Reshaping a nanobody against a Pectinatus frisingensis head-tail connector protein

The target, a head-tail connector protein from Pectinatus frisingensis or possibly one domain of it, has the sequence MSVTLDEAKLYLRVDSTVEDDLINNLIAASESYLKDAVTDYDVNISNDNFAAKAKIAQLTIITEMYENRNSTQDGAKDYGYVIRTLITQMQYWSSS

The starting binder, a 120-residue nanobody, has the sequence QVQLQESGGGSVQAGGSLRLSCVASGSGISIGFADWYRQAPGKQRELVAGISSSGSTDYGDFVKGRFTISRDNAKNTVYLQMDSLKPEDTAVYYCAAFIRDSSGYYRYYWGHGTQVTVSS

This is the structural model for those sequences.
Amino acid sequence: MSVTLDEAKLYLRVDSTVEDDLINNLIAASESYLKDAVTDYDVNISNDNFAAKAKIAQLTIITEMYENRNSTQDGAKDYGYVIRTLITQMQYWSSS
Amino acid sequence: QVQLQESGGGSVQAGGSLRLSCVASGSGISIGFADWYRQAPGKQRELVAGISSSGSTDYGDFVKGRFTISRDNAKNTVYLQMDSLKPEDTAVYYCAAFIRDSSGYYRYYWGHGTQVTVSS
């Protein structure tokens, strides 16, 4: 499963193409992270509810890195709690 | 080349303490958010702790206040202070982080792991 460039841009509220390479980089990095961090990701991704959580987690990771891309940004939002909560839910996933 | 290197693992008796370090090396880099994971033989990898780029922290339920994650951005280093260690904490501990290079691009890196062994 992968977030598309258009989905990521919609979620980030980005209109221009100037940052497309950066956003594609964040998509690839976040997908690699989830596959590595969550045991049985490739097995569980076929479940629609798991896939929905995975997409939200990926979009949240992309948003965290995008909005905090400047290390001195005042008022930077913190999505870490949400990301880690979703990772934990996916890691301890029970199929029904 | 950007690398993550863990250190500080080892053997300790139950009730003891260890401090793990994870150093990101490379020119012009900065750490985004970073996590510590652990994996014991025959078990799933589990999230131990995480720290955001702003310094906000979160922990797995099993930590129960025994571990503290922190970061030093000037040194590109993330720490895990582990106190009141129990035999069930025995595992390989991995650092993982999003690292932004000098061109502004992120990649997600894993360290090679450091063994923590807690004997009763």

Residues are numbered sequentially along each chain, without an antibody numbering scheme. The site is largely helical. Target L26, A29, Y33, I61, M65 and I83 offer nonpolar surface, accompanied by the charged D36, E64, D78 and R84. The starting nanobody engages it with all three CDR loops and part of its framework. All structures and outcomes here come from computer prediction, and none has been measured in an experiment. Each round mutates the working design, the best so far, and is judged against it.

The first round combines A34→Q in CDR1, G50→Q in CDR2 and R100→D in CDR3, and the variant ranks lower. It cannot be placed reliably on the target. Binder A34 and G50 lie against target R84, where glutamines may be too large, while R100 had hydrogen-bonded to the backbone of target R69. Any of the three changes could be responsible.

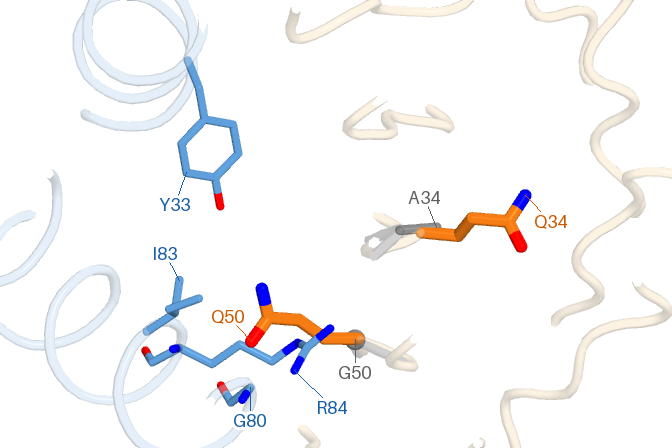
Binder G50→Q and A34→Q, laid onto the earlier pose near target Y33, I83 and R84, with old side chains gray, new ones orange and target residues blue. Throughout, dashed lines are the polar contacts of just the one model drawn; the discussion ignores those that don't recur across predictions.

Round two makes G32→S in CDR1 with F98→R and Y108→F in CDR3, for a large predicted loss and no dependable pose. Binder G32 had grazed target M65, and Y108 had rested on target Y33. The likeliest culprit is arginine, since it brings a charge where F98 lay against target A29, S30, Y33, I61 and M65, though this round cannot single it out.

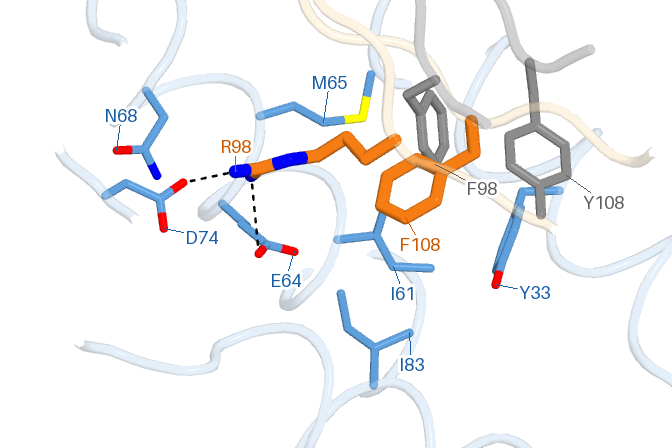
Binder F98→R and Y108→F near target Y33, I61, E64 and M65.

In round three, A34→L with the CDR3 mutations G104→E and Y108→K is predicted to be damaging. Again the pose is uncertain. Leucine may crowd target R84, and lysine gives up the aromatic contact with target Y33, whereas binder G104 had only brushed target L22.

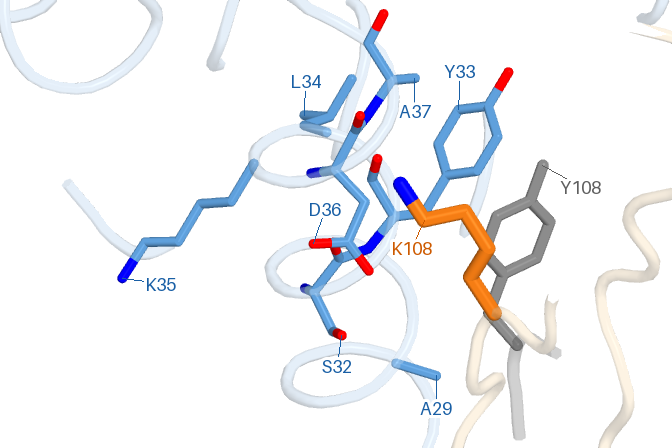
Binder Y108→K, laid onto the earlier pose near target S32, Y33 and D36.

Round four tests G104→V alone, which is predicted to be tolerated without benefit. Valine, like glycine, scarcely reaches target L22, suggesting a peripheral position. Elsewhere, binder S53 gains a hydrogen bond to target N68 and binder F33 loses contact with target M65. The starting sequence remains the working design.

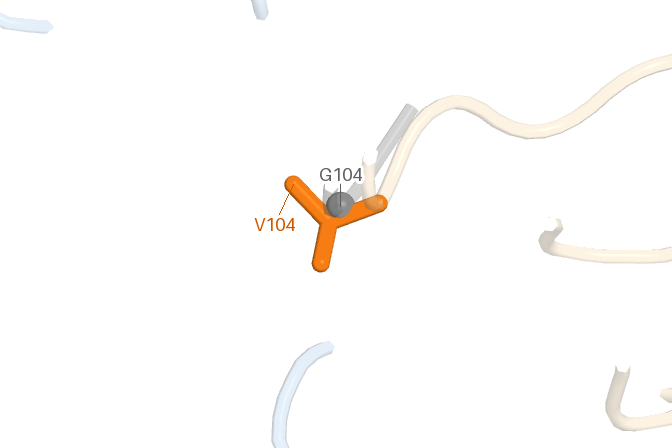
Binder G104→V, with no target residue close enough to be drawn.

Round five brings D58→F in CDR2 together with Y106→W and Y108→F, and the result ranks higher. Binder F58 lies against target Y81 and R84, as the aspartate did, but a ring plausibly covers them better. Binder W106 keeps the backbone hydrogen bond to target N25 and the contacts with L26 and M65, and now also packs against N25. Binder F108 stays on target Y33 without needing a hydroxyl. The credit cannot be divided, and all three are carried forward.

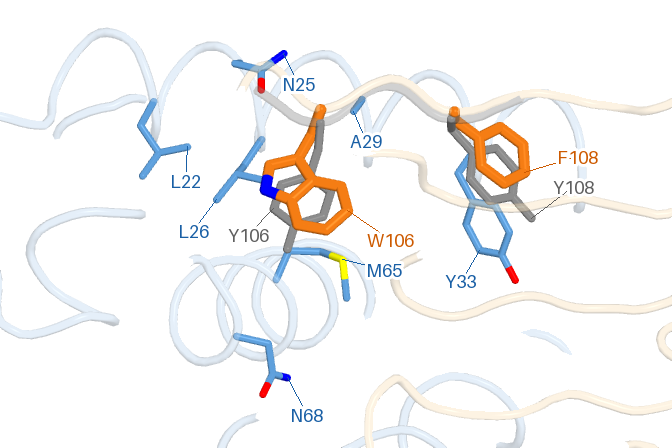
Binder Y106→W and Y108→F near target N25, L26, Y33 and M65.

S53→G in CDR2, the mutation of round six, leaves the ranking essentially unchanged. Although this serine initially hydrogen-bonded to target E64, in the working design it only skims target E64 and N68, as glycine does. There seems little to lose, and serine stays.

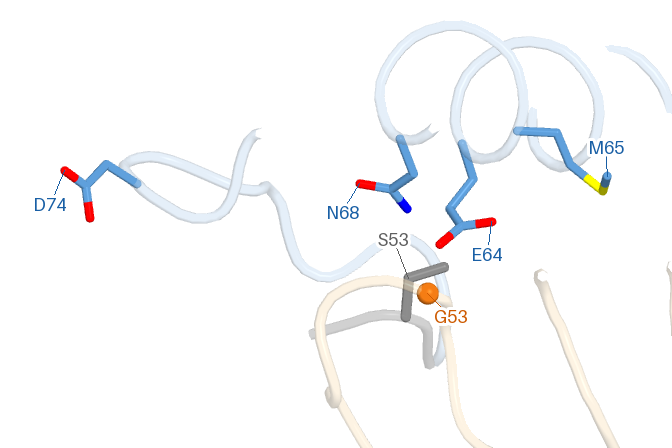
Binder S53→G near target E64 and N68.

Round seven alters CDR1 with S30→R, G32→N and F33→L, and the variant is predicted to bind much more tightly. Binder R30 reaches the backbone of target R69 with a hydrogen bond, where serine had no lasting contact, and N32 settles against target M65. Binder F33 had touched target Y33, I61, E64, M65 and I83, while leucine touches just E64 and R84. Binder I51 also recovers a backbone hydrogen bond to target R84 seen at the start. A smaller side chain may let the loops seat better, but no mutation is isolated. This becomes the working design.

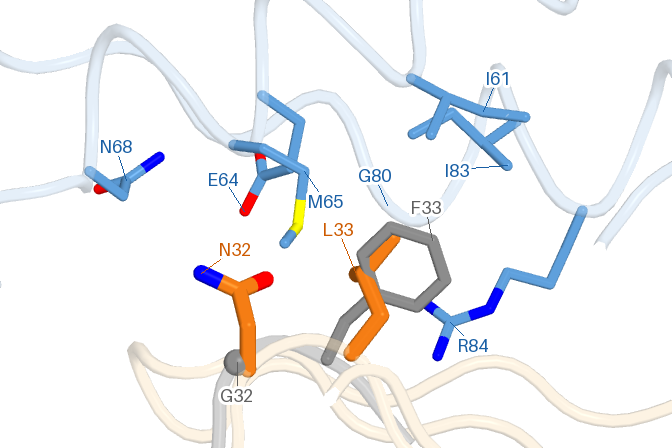
Binder F33→L and G32→N near target E64, M65, I83 and R84.

In round eight, Y105→F in CDR3 is predicted to be neutral and is not adopted. Either ring rests on target N25, so the hydroxyl appears dispensable.

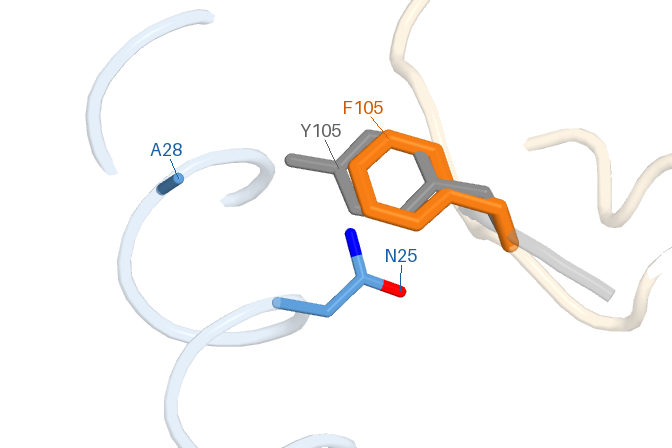
Binder Y105→F beside target N25 and A28.

Round nine joins S52→Q and S53→K in CDR2 with W106→D, and ranks far lower. No trustworthy pose emerges. Binder S52 had hydrogen-bonded to target D78, a spacing glutamine may not match, while S53 made little contact. Aspartate at 106 replaces a broad ring with a charge beside the nonpolar target L26 and M65, a plausible contributor to the loss.

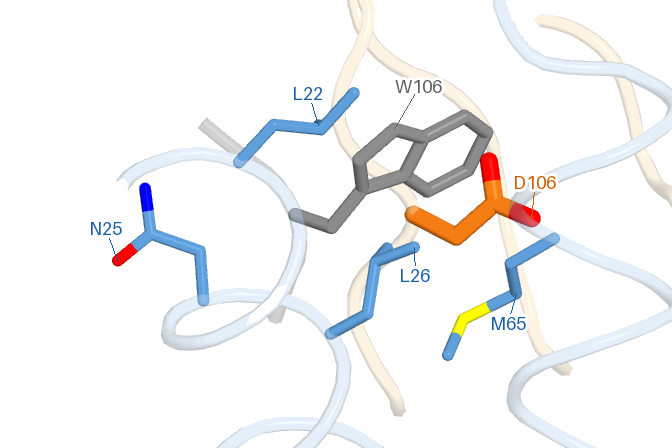
Binder W106→D near target L22, N25, L26 and M65.

Round ten makes F98→R by itself, and the predicted loss is large. The binder no longer has a well-defined pose, and this time the arginine alone is responsible. The patch around target A29, Y33, I61 and M65 is hydrophobic, so the probable cause is the cost of burying a charge there.

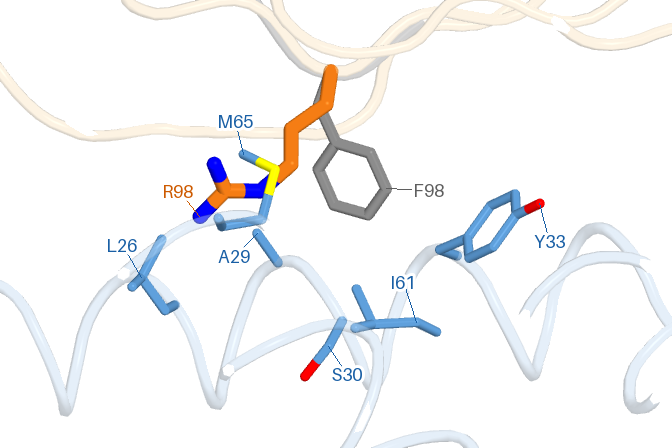
Binder F98→R, laid onto the earlier pose near target A29, Y33, I61 and M65.

Round eleven restores three starting residues through N32→G, F58→D and W106→Y, and is predicted to bind more weakly. Glycine loses most of the contact with target M65, while tyrosine keeps the tryptophan's contacts. Binder D58 even adds a salt bridge to target R84 and a hydrogen bond to the backbone of target Y81. Such polar pairs must compete with water, and here they evidently do not offset what the three reversions give up, which may be nonpolar coverage.

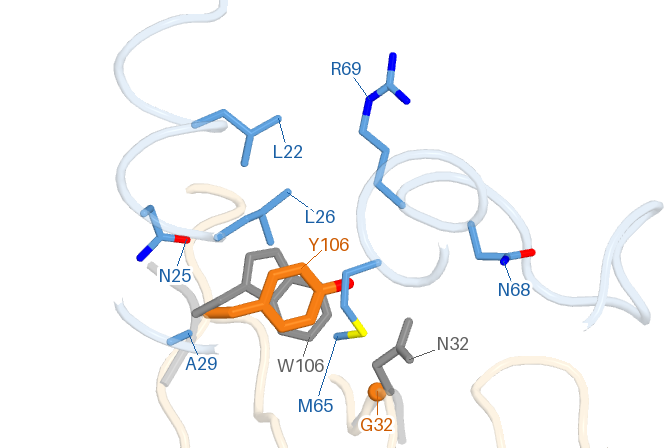
Binder W106→Y and N32→G near target N25, L26 and M65.

A34→W, S52→F and F108→D make up round twelve and are predicted to be severely damaging. The pose shifts. Binder position 34 loses its backbone hydrogen bond to target R84, and the salt bridge from binder D35 to that arginine disappears. Binder F52 trades the hydrogen bond to target D78 for packing against E64, M65 and I83. Binder D108 gives up packing on target Y33 and lies near the like-charged target D36. Crowding and repulsion may both contribute.

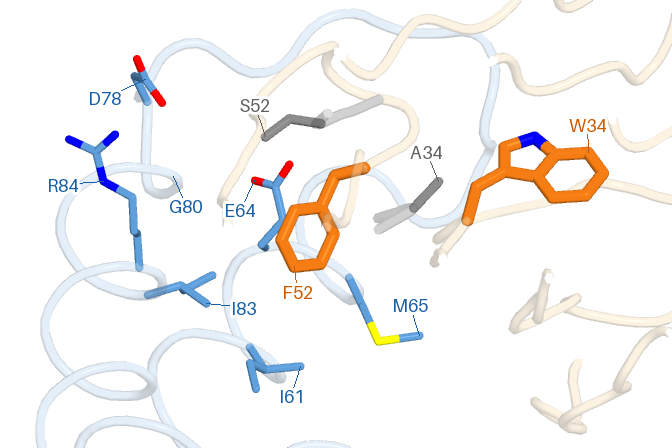
Binder S52→F and A34→W near target E64, M65, D78 and R84.

Round thirteen, I51→G in CDR2, ranks about level with the working design, which keeps its isoleucine. The hydrogen bond to target R84 comes from the binder's backbone and survives removal of the side chain.

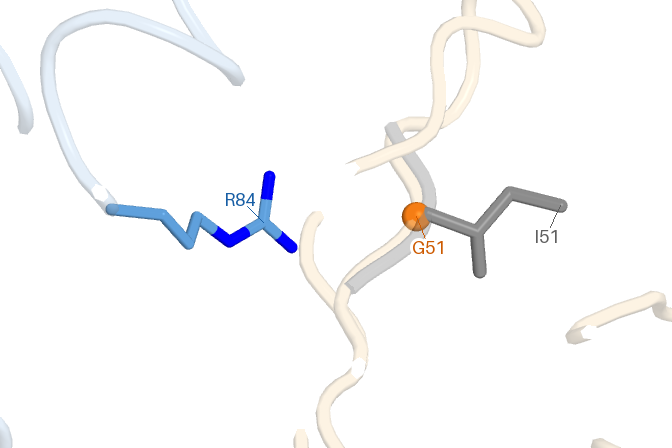
Binder I51→G beside target R84.

In round fourteen, F98→L gives a predicted gain and enters the working design. Leucine retains target A29, Y33 and M65 but lets go of S30 and I61. Binder L33 now reaches target I83, S52 hydrogen-bonds to target R84, and F108 meets target S32. Contacts from binder N32 to target M65 and from binder Y37 to target Y33 are lost. Given the arginine result, the position seems to need hydrophobicity, with a smaller side chain perhaps letting its neighbours fit better.

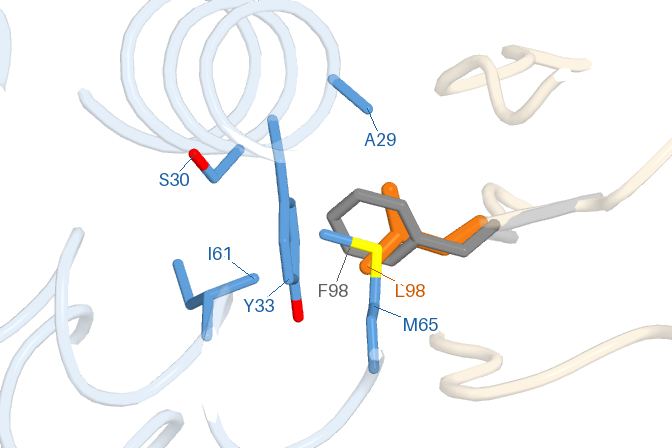
Binder F98→L near target A29, Y33, I61 and M65.

Round fifteen combines L33→F, G50→N and S52→N, and ranks much lower. Binder F33 reaches target I61 but leaves R84. Binder N50 gains a hydrogen bond to target Y33, while N52 loses the serine's bonds to target D78 and R84. Binder A34 and D35 also lose their polar links to target R84, so added bulk may be disrupting the network around this arginine.

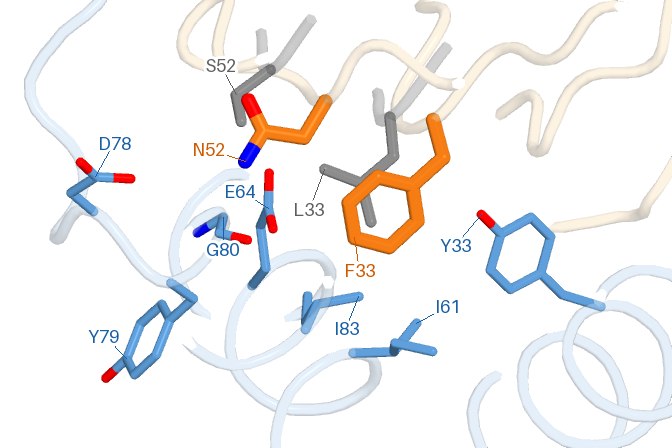
Binder L33→F and S52→N near target Y33, I61, E64 and D78.

F58→W, in round sixteen, is predicted to make no real difference, and phenylalanine is retained. Both rings cover target Y81 and R84. Tryptophan turns a packing contact with target T85 into a hydrogen bond, with no evident reward.

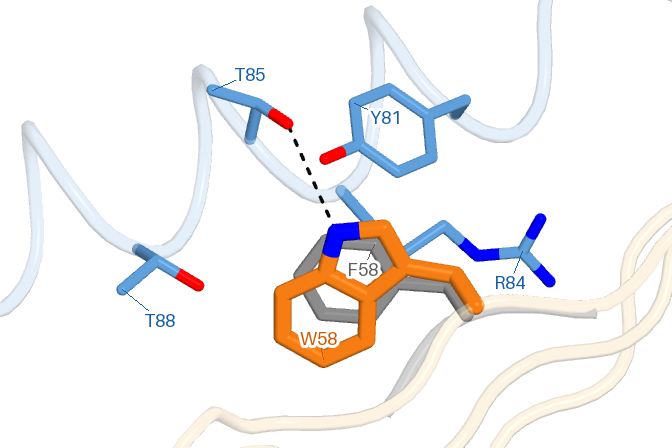
Binder F58→W near target Y81, R84 and T85.

Round seventeen makes L33→Y alone, and the variant is predicted to bind far more weakly. The new tyrosine touches target I61 and hydrogen-bonds to target E64, but binder A34, I51 and S52 all lose their hydrogen bonds to target R84. The larger ring probably displaces these neighbours, which would also fit the preceding result with phenylalanine.

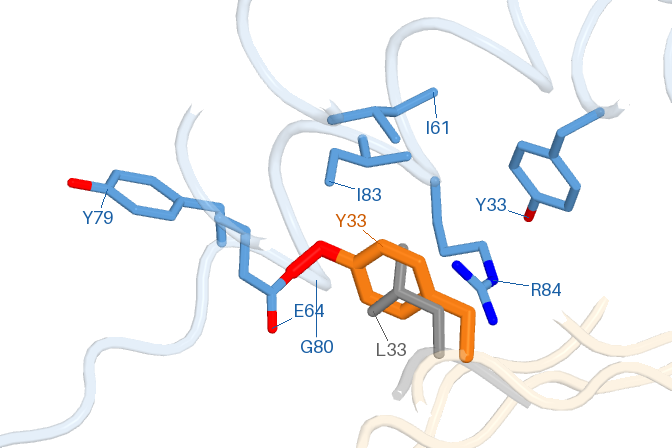
Binder L33→Y near target I61, E64, I83 and R84.

The best design overall is that of round fourteen, carrying S30→R, G32→N, F33→L, D58→F, F98→L, Y106→W and Y108→F. It ranks far above the start and has a confidently predicted interface. Its sequence is QVQLQESGGGSVQAGGSLRLSCVASGSGIRINLADWYRQAPGKQRELVAGISSSGSTFYGDFVKGRFTISRDNAKNTVYLQMDSLKPEDTAVYYCAALIRDSSGYWRFYWGHGTQVTVSS

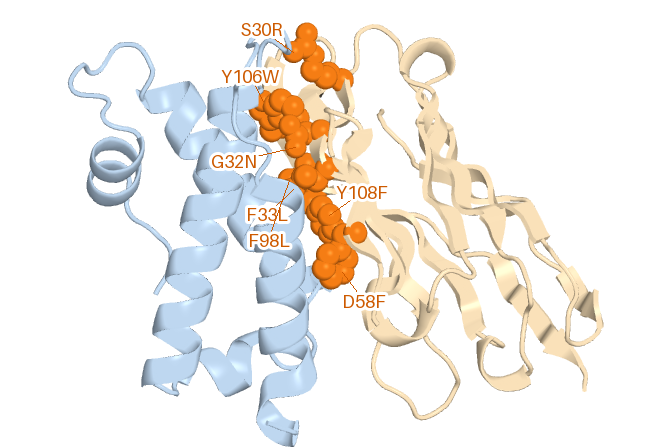
The whole final complex, with the target pale blue, the binder pale orange and side chains that differ from the start as orange spheres.

The predictions favor a binder that surrounds target R84 with backbone hydrogen bonds from positions 34 and 51, a salt bridge from D35, and a serine at 52 that also reaches target D78. They favor leucine at binder 33 and 98, against the nonpolar surface of target A29, Y33, M65 and I83. Aromatic side chains suit binder 58, over target Y81 and R84, binder 106, over target L26 and M65, and binder 108, on target Y33. Binder R30 adds a link to the backbone of target R69, although its separate worth is untested, while binder 51, 53, 104 and 105 tolerate the single substitutions tried. The clearest things to avoid are arginine at 98 and tyrosine at 33. Larger residues at 34, 50 and 52 and charges at 106 and 108 also look unfavorable, though they appear only in combinations. In these models, an extra hydrogen bond is a poor trade for the fit around target R84.